Q: How does an antibody grip a surface crowded with charges of both signs, with only a little hydrophobic area between them? That is the problem at this site on a bacterial carrier domain-containing protein.

The target is: MNKKKFLNEIEEIIEVDAETLSGDELLEDLEDWDSLAVMGFIAMVDRQFSMTLDAEKIGQCKSVNDLCGLLGDKVSK

The starting Fv is: VH: QVQLQESGAEVMKPGASVKISCKATGYDIKTRYMEWMKQRPGGGLEYIGEINPKKGTTYYNEKFKGKATFTADTSSNTAYMQLSSLTSEDSAVYYCARSLHSQYYWGQGTTLTVSS VL: DIELTQSPATLSVTPGDSVSLSCRASQSVYRYLHWYQQKSHEPPRLLIKYASELASGIPSRFSGSGSGTDFTLSINSVETEDFGMYFCGQVFDDPDTFGGGTKLEIK

Predicted starting complex, target first:
């Protein structure tokens, strides 16, 4: 999956317009990146990719690019 | 209720250009990608590409680069596709669809006939 | 491009029968596969999103299963309004692609 398509999954979770995210954003600066968003991300990745992520691993992420990195080679770029 | 209303059927001569419109109601086109598809008679669907109406950024399937051009007018909540240098191979039904990585809503289709 | 192969090309059934339609991807699309219904002279209608999630307003006799490369659309007890064309489409990677379709027709 290309990065644009994966970023759009995150954009839908936090309810922002398409192409709002570039990947460089710090998660601490995203007002809508809260505990509900983290649970939504875990659920989306489990449902779409059959991957189990835990909140601690996500909590170690600093940027949106770090979230993409959790998917490894399933997300290109 | 989300609805996509396309412009009416077109009969065109080879070499001409045509512009198909897709007016959205029930949502703001700035929030979502708009996708375009082609369906030939008795044939399958082909993805032409997409536009982000807010930013004007586009993606084109390589097969349609130079053939299709997407624009949008966010003030009228309308997306457009222009097809250039028409040939008989462009005769098809063209659909717009709202993109969320899953195509929830389709326009009613615009039939294009290219004949000499 | 990711190719989607649908089978069978045509399926002839009597109302009340249960049927399964197949879609096979040339590479894994995980669960990024949608199913559409198209009746004559109508646009496609979304039935199933993300392999198994029923779209809004779609009857529960429709269901989807599978992930990766092998996907199935099931119709439990076909009704007369179900006859028409069925397409799968993948949105995992660009360009989006569609299967060639399965025609569901009355026997």
């Amino acid at each position: 999956m290309n990065k644009k398509k994966f970023l759009n999954e995150i954009e839908e979770i936090i309810e922002v317009d398409a192409e709002t995210l570039s990947g460089d954003e710090l998660l601490e600066d995203l007002e809508d990146w809260d505990s509900l968003a983290v649970m939504g991300f875990i659920a989306m990745v489990d449902r779409q990719f059959s991957m189990t992520l835990d909140a601690e691993k996500i909590g170690q992420c600093k940027s949106v690019n770090d979230l993409c990195g959790l998917l490894g080679d399933k997300v290109s770029k | 209720q989300v609805q996509l209303q396309e412009s009416g059927a077109e009969v065109m001569k080879p070499g001409a250009s045509v512009k198909i419109s897709c007016k959205a109601t029930g949502y703001d086109i700035k929030t979502r990608y708009m996708e375009w598809m082609k369906q030939r008679p008795g044939g399958g669907l082909e993805y032409i590409g997409e536009i982000n109406p807010k930013k004007g950024t586009t993606y084109y399937n390589e097969k349609f680069k130079g053939k299709a051009t997407f624009t949008a007018d966010t003030s009228s909540n309308t997306a457009y596709m222009q097809l250039s240098s028409l040939t008989s191979e462009d005769s098809a039904v063209y659909y717009c669809a709202r993109s969320l990585h899953s195509q929830y809503y389709w326009g009613q289709g615009t039939t294009l006939t290219v004949s000499s | 491009d990711i190719e989607l192969t649908q089978s069978p090309a045509t399926l002839s059934v009597t109302p009340g029968d249960s049927v399964s339609l197949s879609c096979r991807a040339s590479q894994s699309v995980y669960r990024y596969l949608h199913w559409y219904q198209q009746k004559s002279h109508e646009p496609p209608r979304l039935l199933i999103k993300y392999a198994s999630e029923l779209a809004s307003g779609i009857p529960s006799r429709f269901s989807g299963s599978g992930s990766g490369t092998d996907f199935t659309l099931s119709i439990n007890s076909v009704e007369t309004e179900d006859f028409g064309m069925y397409f799968c489409g993948q949105v995992f990677d660009d360009p989006d692609t569609f299967g060639g379709g399965t025609k569901l027709e009355i026997k």

A: By matching polar groups and covering the nonpolar ones. All structures and binding effects here are computed predictions, not laboratory measurements. Binder residues carry VH or VL, and numbering runs sequentially along each chain.

Q: VL Phe92, in CDR-L3, rests against target Met1. Would Phe92→Ser hurt how the binder sticks?

A: Yes, it's predicted to hurt, so the parent sequence, the best so far, stays. No reliable pose emerges, but serine is probably too small and polar to cover the methionine.

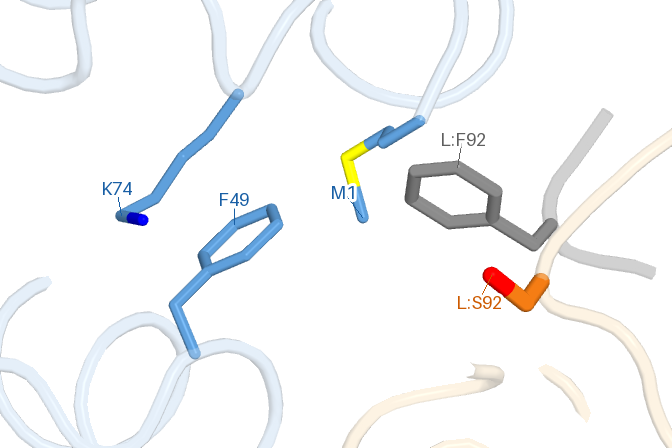
VL Phe92→Ser, with the old side chain gray, the new one orange, and target Met1, Phe49 and Lys74 blue. Here and below, any dashes link polar atoms that lie close in one sampled model; the discussion ignores those that don't recur across predictions.

Q: VL Tyr30, in CDR-L1, lies against target Phe49 and Lys74. Rate Tyr30→Gln: helps, hurts, or neutral?

A: Hurts badly in the prediction, and is dropped. The binder's placement becomes uncertain. Glutamine presumably cannot replace a broad ring against those side chains.

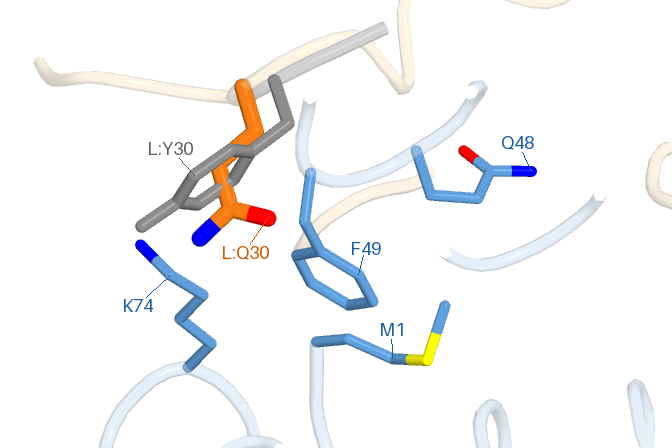
VL Tyr30→Gln beside target Met1, Gln48, Phe49 and Lys74.

Q: VH Lys54, in CDR-H2, forms a salt bridge with target Asp17. Does Lys54→Asn make a weaker binder?

A: No, predicted binding is about unchanged, and lysine stays. Asparagine makes no lasting contact, which suggests that this bridge contributes little.

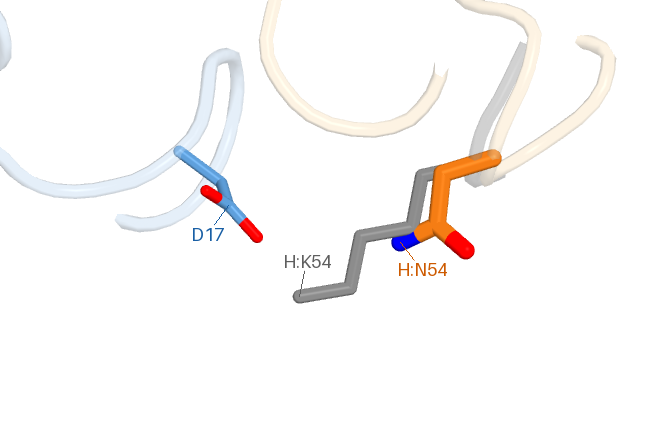
VH Lys54→Asn beside target Asp17.

Q: VL Asp93, in CDR-L3, hydrogen-bonds to the backbone of target Asn2. Would Asp93→Met hurt?

A: Yes, it's expected to hurt greatly, so aspartate stays. There is no trustworthy pose to inspect, but methionine is a poor hydrogen-bond acceptor and probably forfeits that link.

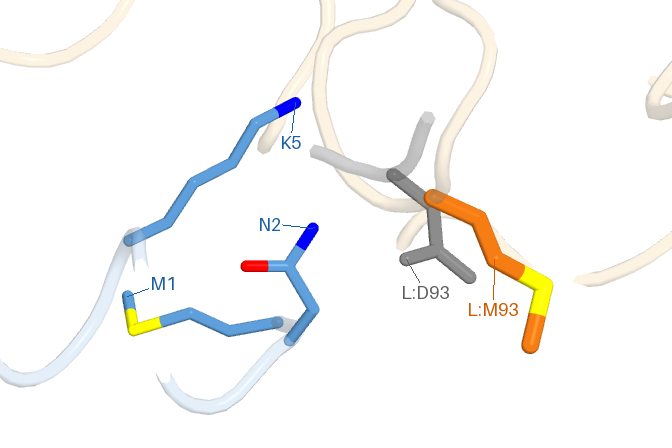
VL Asp93→Met beside target Met1, Asn2 and Lys5.

Q: Back at the ring touching target Met1, how does VL Phe92→Asn rate?

A: It hurts severely in the model and is discarded. The complex has no dependable arrangement. Like serine, a short polar amide seems a poor partner for methionine.

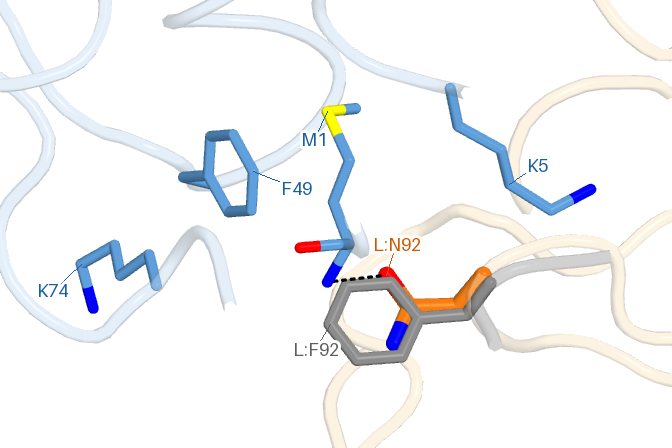
VL Phe92→Asn beside target Met1, Lys5, Phe49 and Lys74.

Q: VL Asp96, in CDR-L3, makes a salt bridge with target Lys5. Does Asp96→Asn weaken binding?

A: No, predicted binding is stronger, and this becomes the parent sequence. Asparagine holds the lysine through a hydrogen bond. VL Asp94 also pairs with that lysine at the start, so removing a second negative charge may ease repulsion or the cost of shedding water.

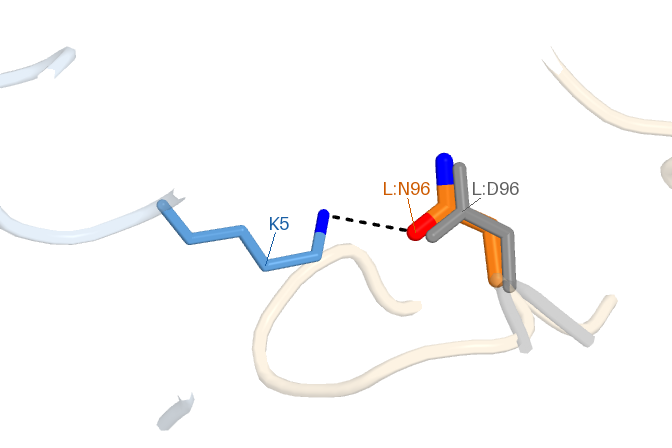
VL Asp96→Asn beside target Lys5.

Q: VH Thr57, in CDR-H2, hydrogen-bonds to target Glu19. Would Thr57→Ile loosen the grip?

A: Yes, a large loss is predicted, with no settled pose, so threonine stays. Isoleucine lacks the hydroxyl and probably puts a greasy group beside a carboxylate that needs donors.

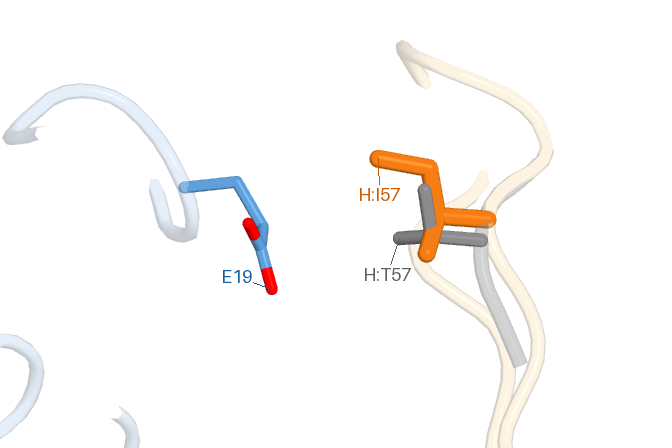
VH Thr57→Ile beside target Glu19.

Q: VH His101, in CDR-H3, only grazes target Glu12 in this parent sequence. Is His101→Ser helpful, harmful, or neutral?

A: Neutral, as modelled, and it isn't kept. Serine hydrogen-bonds to target Glu12 and VH Lys54 settles against target Asp17, but VH Tyr33 loses its hydrogen bond to target Glu19. The changes may cancel.

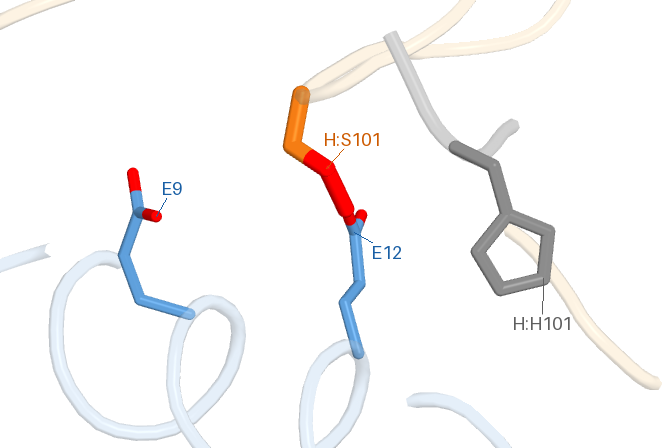
VH His101→Ser beside target Glu9 and Glu12, with the old binder overlaid on the new pose.

Q: Does VL Phe92→Gly, removing the side chain that meets target Met1, make a weaker binder?

A: Yes, far weaker by prediction, so phenylalanine stays. No clear pose forms. Glycine leaves nothing to cover the methionine and may also make the loop floppier.

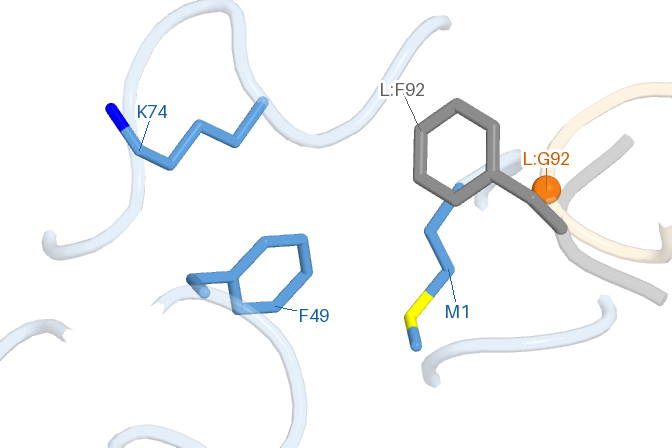
VL Phe92→Gly beside target Met1, Phe49 and Lys74.

Q: VH Leu100, in CDR-H3, touches target Glu12 in the starting design but has no consistent contact now. How does Leu100→Tyr rate?

A: It helps greatly in the prediction and joins VL Asn96 in the parent sequence. Tyrosine lies against target Glu12. Its longer, flat side chain with a polar tip plausibly suits this acidic surface better.

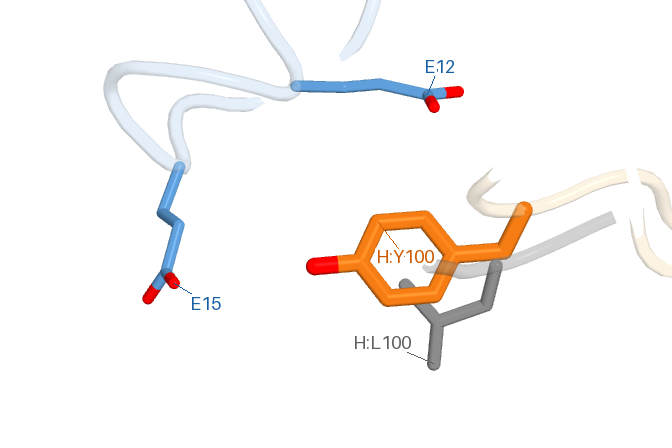
VH Leu100→Tyr beside target Glu12 and Glu15.

Q: VL Asn96 hydrogen-bonds to target Lys5. Does Asn96→Trp weaken binding?

A: Yes, computed binding is much weaker, so asparagine stays. Tryptophan hardly meets the lysine, which gains a salt bridge to VH Glu50 but loses its bond to the VL Val91 backbone. VL Asp94 loses its bond to target Asn2, and VH Tyr33 its packing on target Lys4. The bulky ring probably disrupts a close-fitting network.

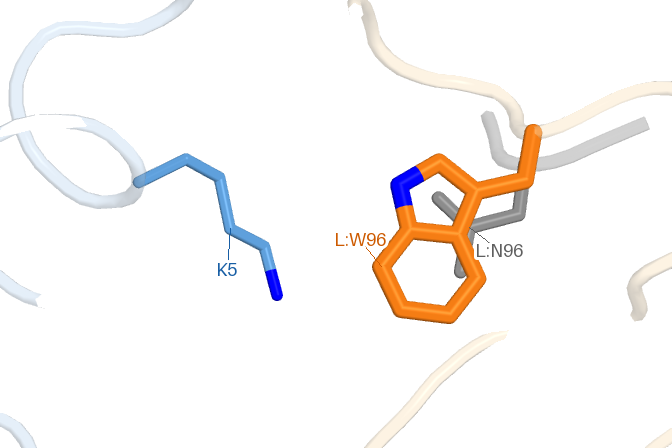
VL Asn96→Trp beside target Lys5.

Q: VH His101 now rests on target Glu12 and bonds to it through its own backbone. Would His101→Ser hurt at this step?

A: Yes, it's predicted to hurt, and histidine stays. Serine just brushes the glutamate, and VH Tyr100 loses its packing there. Histidine may support the tyrosine, which would explain why the same mutation is neutral next to leucine.

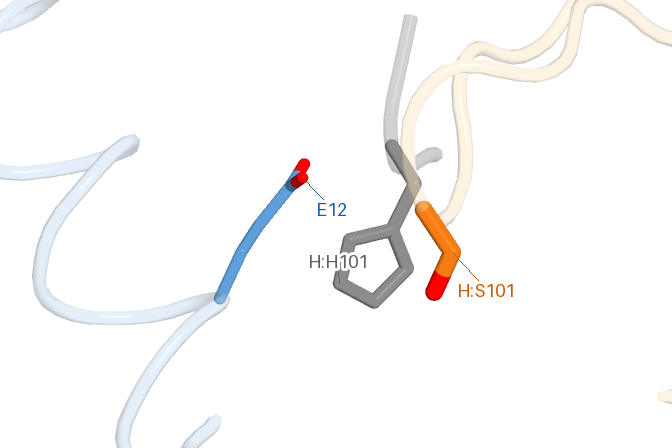
VH His101→Ser beside target Glu12.

Q: VL Phe92 now contacts target Met1 and Phe49. Rate Phe92→Tyr: helps, hurts, or neutral?

A: Neutral in the model, so the parent sequence stands. Tyrosine still covers target Met1 and hydrogen-bonds to the backbones of that residue and target Lys74. VH Arg32, Tyr100 and His101 also gain polar contacts with target Glu15, without a net benefit. Given serine, asparagine and glycine, the ring appears to be what counts.

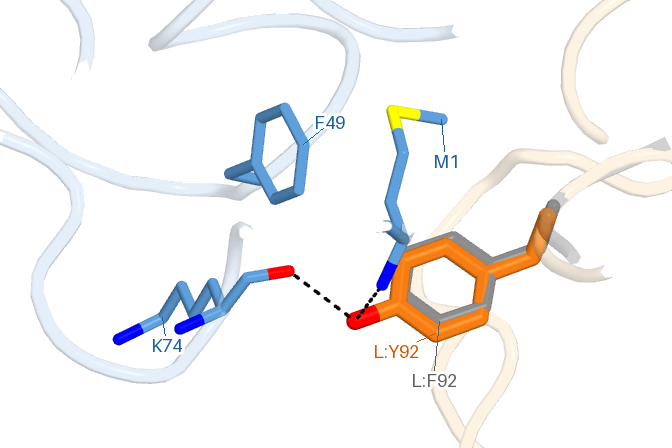
VL Phe92→Tyr beside target Met1, Phe49 and Lys74.

Q: VL Arg31, in CDR-L1, bonds to the backbone of target Arg47 and meets target Gln48 through packing and a backbone hydrogen bond. Does Arg31→Asp make a weaker binder?

A: Yes, weaker by prediction, so it is dropped. Aspartate keeps the target Gln48 contacts and bonds to target Ser50, but loses the link to target Arg47. It probably lacks the reach and the donor groups for that backbone carbonyl.

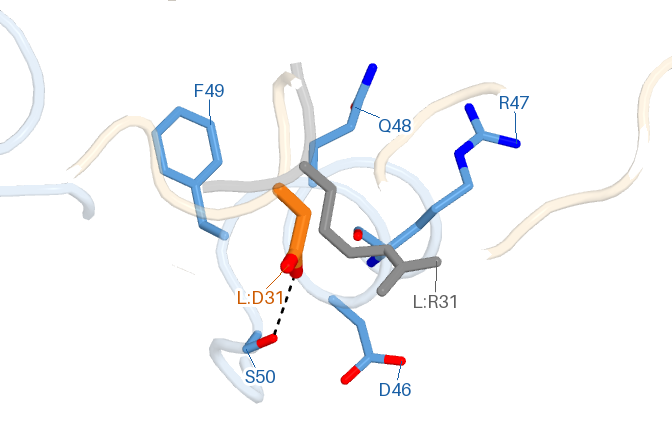
VL Arg31→Asp beside target Asp46, Arg47, Gln48, Phe49 and Ser50.

Q: VL Tyr32, also in CDR-L1, sits among target Met1, Glu9, Gln48 and Phe49, hydrogen-bonding to the glutamate. Would Tyr32→Arg hurt?

A: No, it's predicted to help, actually, and enters the parent sequence. Arginine retains packing against target Met1, Gln48 and Phe49, forms a salt bridge with target Glu9, and hydrogen-bonds to the glutamine. Those gains apparently outweigh its nearness to positively charged target Lys5 and the loss of VL Asp94's packing on that lysine.

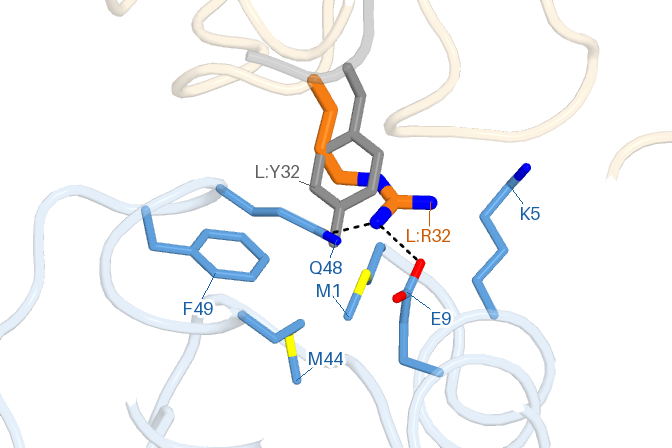
VL Tyr32→Arg beside target Met1, Lys5, Glu9, Met44, Gln48 and Phe49.

Q: VL Tyr30 still leans on target Phe49 and Lys74. How does Tyr30→Ser rate?

A: It hurts predicted binding, so tyrosine stays. Serine touches only the phenylalanine. VL Arg31 gains contact with target Ser50, while target Lys5 is no longer close to VL Arg32 and loses its bond to VL Val91. As with glutamine, the missing ring is the likely cost.

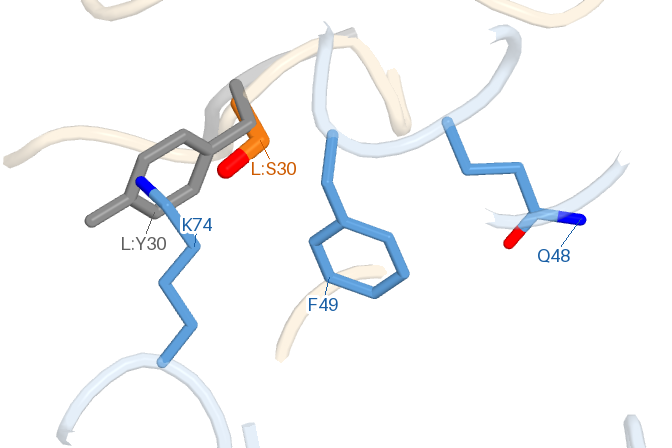
VL Tyr30→Ser beside target Gln48, Phe49 and Lys74.

Q: VL Glu53, in CDR-L2, forms a salt bridge with target Arg47. Does Glu53→Ala weaken binding?

A: No, modelled binding is essentially unchanged, and glutamate stays. Alanine finds no stable partner. Perhaps water solvates these charges about as well as they satisfy each other.

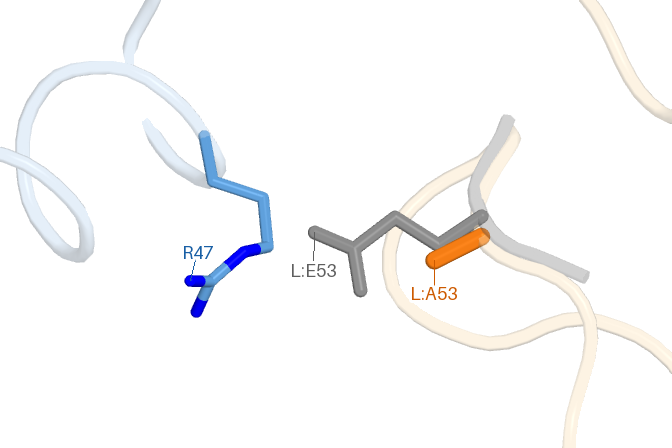
VL Glu53→Ala beside target Arg47.

Q: Which design comes out best overall?

A: The one with VH Leu100→Tyr and VL Tyr32→Arg/Asp96→Asn. It is predicted to bind far better than the start, with a confidently modelled interface.

Its sequence is: VH: QVQLQESGAEVMKPGASVKISCKATGYDIKTRYMEWMKQRPGGGLEYIGEINPKKGTTYYNEKFKGKATFTADTSSNTAYMQLSSLTSEDSAVYYCARSYHSQYYWGQGTTLTVSS VL: DIELTQSPATLSVTPGDSVSLSCRASQSVYRRLHWYQQKSHEPPRLLIKYASELASGIPSRFSGSGSGTDFTLSINSVETEDFGMYFCGQVFDDPNTFGGGTKLEIK

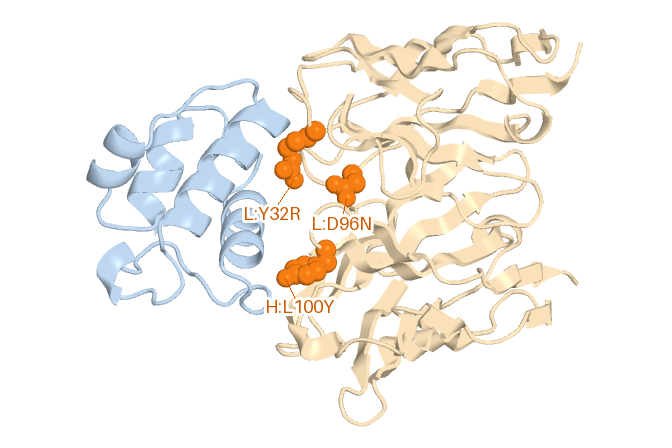
The whole final complex, with the target pale blue, the binder pale orange, and the side chains that differ from the start as orange spheres.

Q: What does this target want from a binder?

A: The predictions favor aromatic rings at VL 30 and 92, over the target patch around Met1 and Phe49, and VH Tyr100 with His101 against target Glu12. They favor arginine at VL 32 for target Glu9 and at VL 31 for the backbone of target Arg47, a compact neutral amide at VL 96 for target Lys5, and a hydroxyl at VH 57 for target Glu19. Aspartate is preferred to methionine at VL 93, although its contact is absent from the final model.

They disfavor replacing those rings with smaller side chains, putting bulk at VL 96, or making the polar anchors hydrophobic. The salt bridges from VH Lys54 and VL Glu53 each appear dispensable.